Shaping a nanobody against a Microbispora acyl carrier protein

A serine at the start of a helix marks this site on an acyl carrier protein from Microbispora, with nonpolar side chains around it and a glutamate and a lysine farther along. The binder is a 119-residue nanobody, numbered sequentially rather than by an antibody scheme. All structures and binding effects here are computed, not measured.

Target sequence: MDVDALVERINDFIGRHAGHAPESIDTDIFEQGYVSSIFSVNILTWVEKTFGLEVLSEDLRIDNFRTVRSIADFIERKQAASATQ

Starting nanobody: QVQLVESGGGLVQAGGSLRLSCAASGYTFRIGAMGWYRQAPGKERELVAGISTIFNITYYADSVKGRFTISRDNAKNTVYLQMNSLKPEDTAVYYCAAVLYTPDADEYWGQGTQVTVSS

This is the structural model for those sequences.
């Protein structure tokens, strides 16, 4: 998937929850209050369902989900890993 | 199925403290996050404090930062809300909530416990 398209989808998802999109793709969405720690579960389930990915226990690092950019990078890495199988 | 039972609410003088407890039972293996919401008469329910068991991070509403502390006892499947320096504005029904790490992010709610802070 095109990275710009991924970023737009992630921005839309977070923006629907927070009421407005993060200021930039590098904004820390937890520290800046765009999402609560509880919403972290919703982010994980949304990523798995929308992109058909399996999030493994070793993937459960907040740095993978802290920003729109990190979420996009994570999805891209998981999609590439799935394609080589 | 997850059941949540709150306790610890009551009447307290302004400046006082209360500790709320929320005991989870049933299918607790999949709980990914727990938190405390509150609803005062005529107001919308708001998230007060949350804890992610997945990322081990916490959240506090600005109105309670520095006064309230959320913690978890994994052995008892219990989440606590220590409420210090209580204000009349903290008067509300406090609800415990849990979100499961399942495909639908299923939510479960407790019955609520009243906290009343008198001036």
């Amino acid at each position: 998937m095109d990275v710009d398209a991924l970023v737009e989808r992630i921005n839309d998802f977070i923006g629907r929850h927070a009421g407005h999109a993060p200021e930039s793709i590098d904004t820390d969405i937890f520290e800046q209050g765009y999402v609560s720690s509880i919403f972290s579960v919703n982010i994980l389930t949304w990523v798995e369902k929308t992109f058909g990915l399996e999030v493994l226990s070793e993937d459960l690092r907040i740095d993978n989900f802290r920003t729109v950019r990190s979420i996009a990078d994570f999805i891209e890495r998981k999609q590439a890993a799935s394609a080589t199988q | 199925q997850v059941q949540l039972v709150e306790s610890g609410g009551g009447l307290v003088q302004a400046g006082g403290s209360l500790r709320l407890s929320c005991a989870a039972s049933g299918y607790t293996f999949r709980i990914g996050a727990m938190g405390w919401y509150r609803q005062a008469p005529g107001k919308e329910r708001e998230l007060v404090a949350g804890i992610s068991t997945i990322f081990n991070i916490t959240y506090y509403a600005d109105s309670v930062k520095g006064r309230f502390t959320i913690s978890r006892d994994n052995a008892k499947n219990t989440v606590y809300l220590q409420m210090n320096s209580l204000k009349p504005e903290d008067t509300a029904v406090y609800y415990c909530a849990a979100v499961l790490y399942t495909p639908d992010a299923d939510e479960y709610w407790g019955q609520g416990t009243q906290v009343t802070v008198s001036s």

At the outset, the binder's CDR2 loop meets target Ser37 and the nearby Phe30, Leu60 and Phe65, while CDR3 lies along the helix from Ile38 to Lys49. Each trial makes one replacement in the best design so far, which stays unchanged unless the variant beats it.

What is the expected binding outcome of A33G? Probably diminished binding. Binder Ala33, in CDR1, rests against target Ile38, whereas glycine only grazes Ile38 and Val41. Binder Ile54 gains contact with Val41, but that apparently does not make up for the missing methyl group.

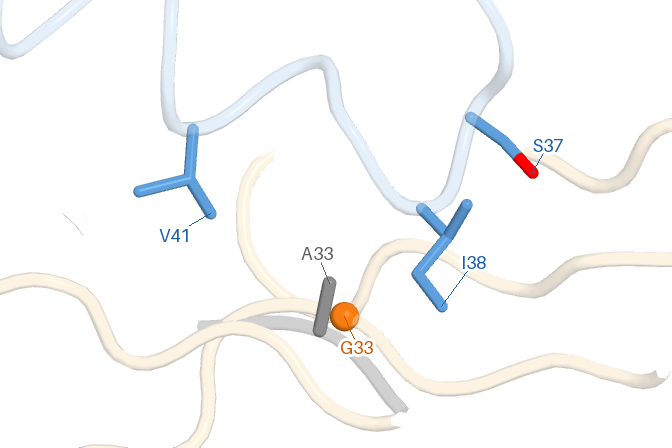
A33G near target Ser37, Ile38 and Val41, with the old side chain gray, the new one orange and target residues blue. Here and below, any dashes link polar atoms that lie close in one sampled model; some don't hold up in repeat predictions, and the text doesn't count them.

Is Y101D worth synthesizing for tighter binding? No, it is predicted to bind worse. Binder Tyr101, in CDR3, lies across target Val41, Leu44, Thr45 and Glu48, hydrogen bonding to the last. With aspartate, no reliable binding arrangement emerges. A short acid would plausibly cover less of the helix and repel Glu48.

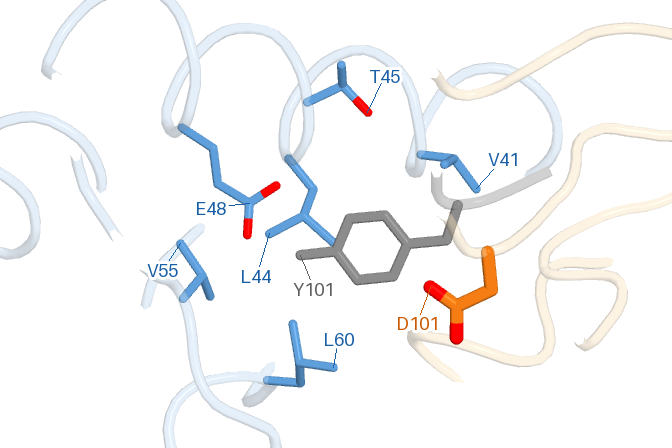
Y101D with target Val41, Leu44, Thr45 and Glu48.

Does G50Y bring about stronger binding than the best design so far? No, predicted binding weakens greatly. Binder Gly50, in CDR2, hydrogen bonds through its backbone to target Ser37, and the tyrosine variant cannot be placed with confidence. So close an approach probably leaves no room for a ring.

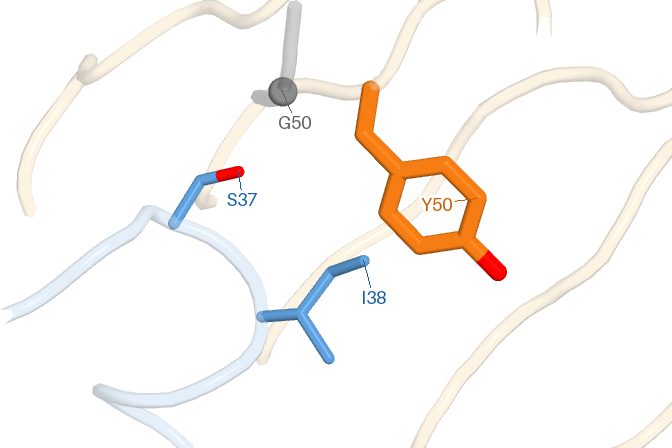
G50Y beside target Ser37 and Ile38.

Would A105G make the binder better? Probably not; it looks worse. Binder Ala105, in CDR3, brushes target Asn42 and Thr45, and glycine brushes only Asn42. Elsewhere, binder Leu47 loses target Ile38, Tyr101 loses Thr45, and Ser52 loses its hydrogen bond to Ser40. A more flexible loop may unsettle the wider interface.

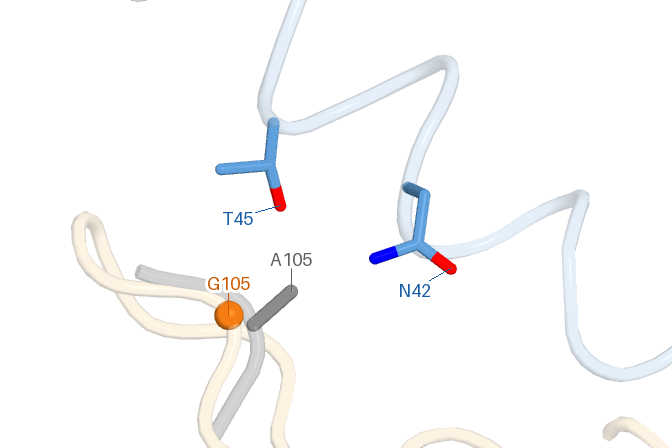
A105G near target Asn42 and Thr45.

Does I57K give better affinity than the best design so far? No, the expected affinity is far poorer. Binder Ile57, in CDR2, sits against target Phe30 and Ser37, while lysine yields no trustworthy complex. Burying a charge beside the phenylalanine ring is likely to be costly.

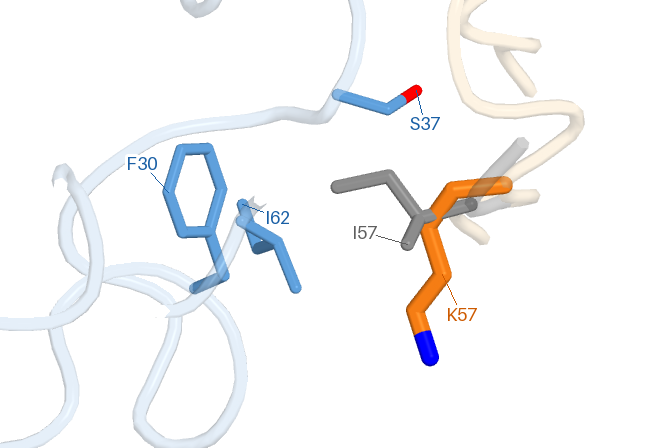
I57K, laid onto the earlier design's pose, with target Phe30, Ser37 and Ile62.

A colleague asks how T58D compares with the best design so far; what is your opinion? Predicted binding is comparable, so Thr58 stays. Threonine and aspartate both merely skim target Ser37, which suggests this CDR2 side chain contributes little to the interface.

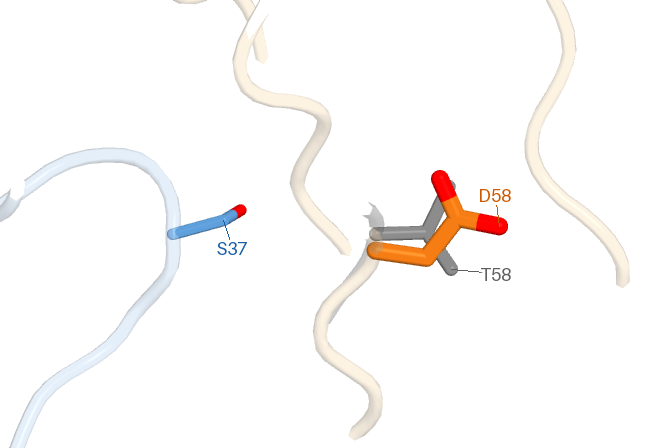
T58D beside target Ser37.

What binding outcome is expected from Y101R? Probably improved binding, and this trial supplies the new best design so far. Arginine gives up the tyrosine's contact with target Val41 but keeps Leu44 and Thr45, turns the hydrogen bond with Glu48 into a salt bridge, and hydrogen bonds to the backbone of Val55. Binder Ala105 also settles against Asn42, while Phe55 leaves Leu44. A long, positive side chain seems well suited to a nonpolar surface ending in an acid.

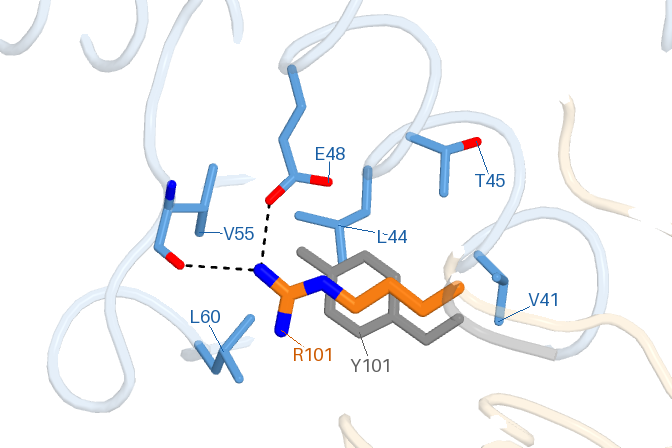
Y101R with target Val41, Leu44, Thr45, Glu48 and Val55.

If tighter binding is the goal, is F55L worth making? Yes, the prediction is favorable, and the replacement is kept. Binder Phe55, in CDR2, contacts target Ser40, Leu60, Arg61, Ile62 and Phe65. Leucine lets go of Arg61 and Ile62, retains the others and reaches Phe30, while binder Ile54 picks up Val41. The smaller, branched side chain may fit this hydrophobic pocket more comfortably.

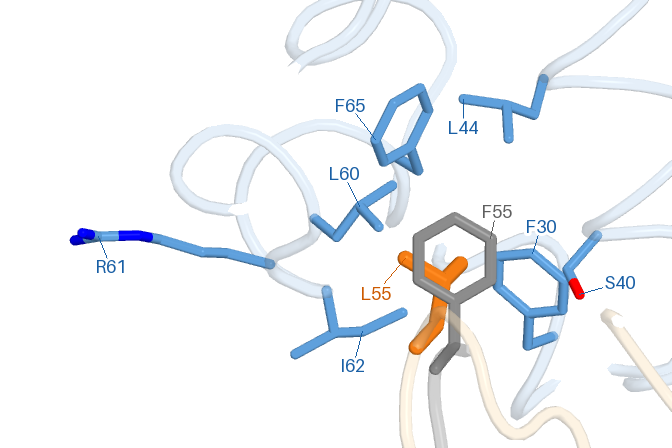
F55L among target Phe30, Ser40, Leu60, Arg61, Ile62 and Phe65.

Does G32F strengthen binding over the best design so far? No, modelled binding is much weaker. Binder Gly32, in CDR1, hardly reaches target Val41, whereas phenylalanine presses on Ser40, Val41 and Leu44. Binder Ile51 gains a backbone hydrogen bond to Ser37, but Ile54 loses Val41 and Leu44, and Ser52 loses its bond to Ser40. The ring appears to win its contacts by displacing CDR2.

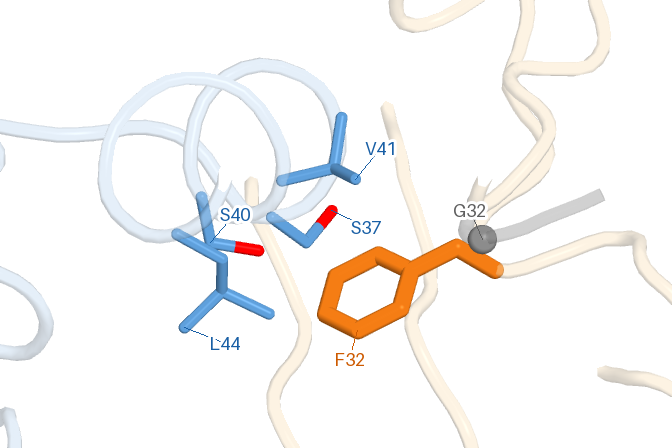
G32F with target Ser37, Ser40, Val41 and Leu44.

Would S52N improve the binder? Probably not; it looks far worse. Binder Ser52, in CDR2, touches target Ser37 and hydrogen bonds to Ser40. Asparagine does both and adds a bond to the Ser37 backbone, and binder Tyr37 gains Ile38. However, binder Leu55, Tyr59 and Arg101 lose contact with Ser40, Ser37 and Leu44, respectively. The extra bulk may push its neighbors out of place.

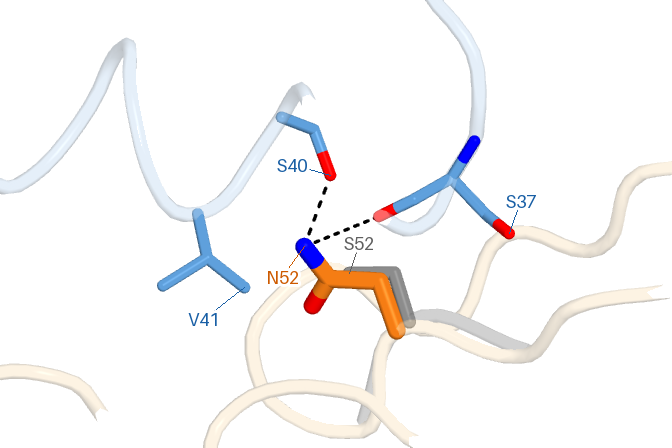
S52N near target Ser37, Ser40 and Val41.

Does T53I give better affinity than the best design so far? Yes, computed affinity is better, and the replacement is carried forward. Neither threonine nor isoleucine at this CDR2 position makes lasting contact with the target, so the contacts do not explain the gain.

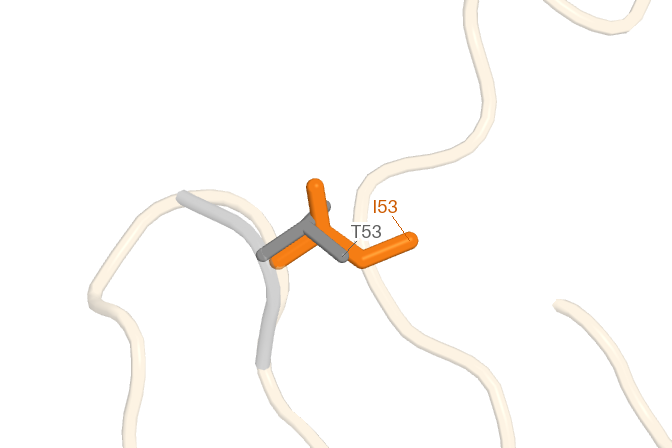
T53I, with no target residue close enough to be drawn.

What would you tell a colleague who asks about R101N? It is predicted to bind far more poorly than the best design so far. Binder Arg101 leans on target Leu44, pairs with Glu48 and bonds to the Val55 backbone. Asparagine holds no consistent contact, presumably because it is too short to span this surface.

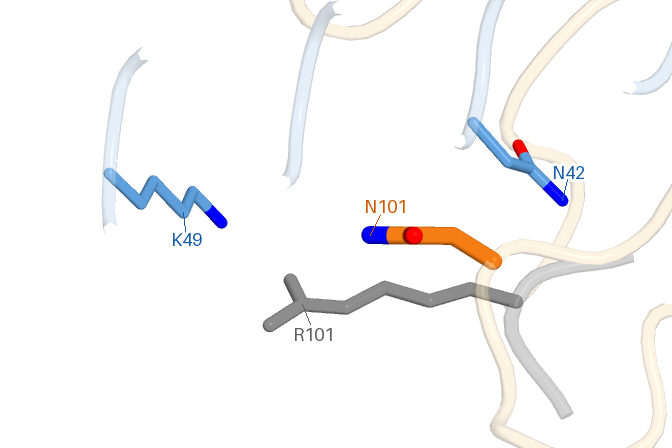
R101N, with the old binder laid onto the new pose, and target Asn42 and Lys49.

What is the expected effect of A33F on binding? Probably a large loss. Alanine fits against target Ile38, but phenylalanine leaves the nanobody without a dependable placement. Since glycine also fares worse here, the space seems to suit a methyl group and not much more.

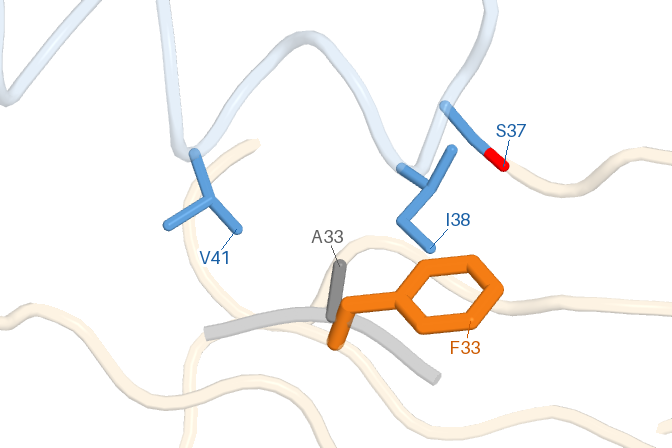
A33F with target Ser37, Ile38 and Val41.

Is Y59S worth synthesizing for a tighter binder? Yes, it is predicted to bind better and becomes the best design so far. In this comparison binder Tyr59, in CDR2, rests only on target Ser36. Serine touches both Ser36 and Ser37 and hydrogen bonds to the side chain and backbone of Ser37, although binder Leu47 loses Ile38. A short side chain likely puts the hydroxyl where the start of the helix can use it.

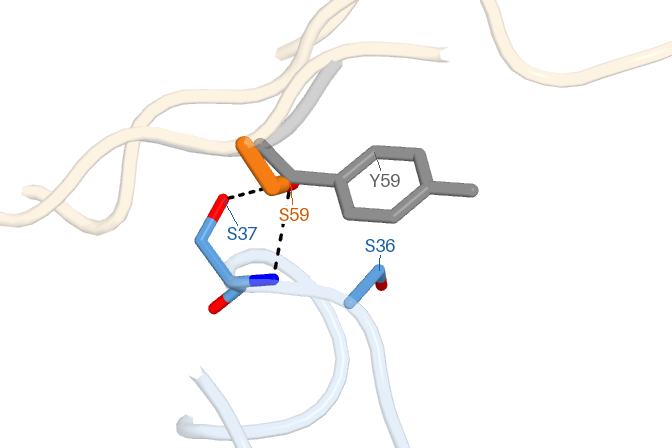
Y59S beside target Ser36 and Ser37.

Does R101K bring stronger binding than the best design so far? No, predicted binding is about equal, and arginine stays. Lysine keeps the contact with target Leu44 but shows neither the Glu48 salt bridge nor the Val55 hydrogen bond. Length and positive charge may therefore matter more than those particular bonds.

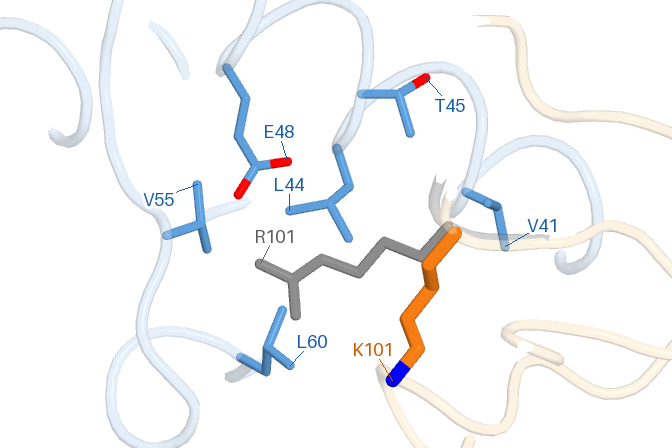
R101K with target Leu44, Glu48 and Val55.

Would S52L make the binder better? Probably not; it looks far worse. Serine nestles against target Ser37 and bonds to Ser40, while leucine gives no credible binding arrangement. Leucine cannot supply that hydrogen bond, but asparagine can and also fares poorly, so size is the likelier common problem.

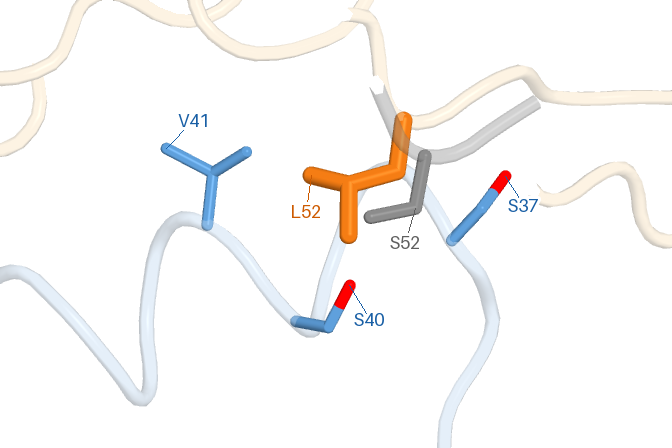
S52L near target Ser37, Ser40 and Val41.

The best design overall carries T53I/F55L/Y59S/Y101R. It is predicted to bind far better than the starting nanobody, and its interface is modelled with confidence.

Final nanobody: QVQLVESGGGLVQAGGSLRLSCAASGYTFRIGAMGWYRQAPGKERELVAGISIILNITSYADSVKGRFTISRDNAKNTVYLQMNSLKPEDTAVYYCAAVLRTPDADEYWGQGTQVTVSS

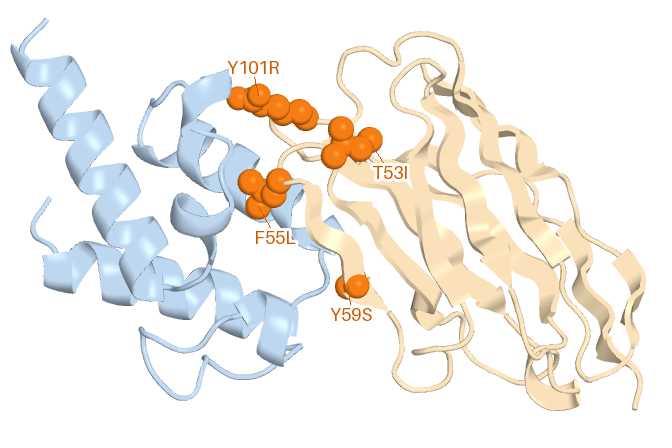
The whole final complex, with the target pale blue, the binder pale orange and side chains that differ from the start as orange spheres.

What does this target want from a binder? Around target Ser36, Ser37 and Ser40, the predictions favor small residues: glycine at binder position 50 and serines at 52 and 59 to provide hydrogen bonds. The hydrophobic surface of target Phe30, Val41, Leu44, Leu60, Ile62 and Phe65 is covered by binder Ile54, Leu55 and Ile57, and target Ile38 by Ala33, Tyr37 and Val99. Near target Leu44 and Glu48, a long, positive side chain is favored at binder position 101. Binder Asp104 pairs with target Lys49 and Ala105 meets Asn42, while Ile53 is preferred without steady contact.

The predictions argue against bulk at binder positions 32, 33, 50 and 52, glycine at 33 or 105, lysine at 57, and short polar or acidic side chains at 101. An added contact is no advantage in itself when it comes at the expense of neighboring ones.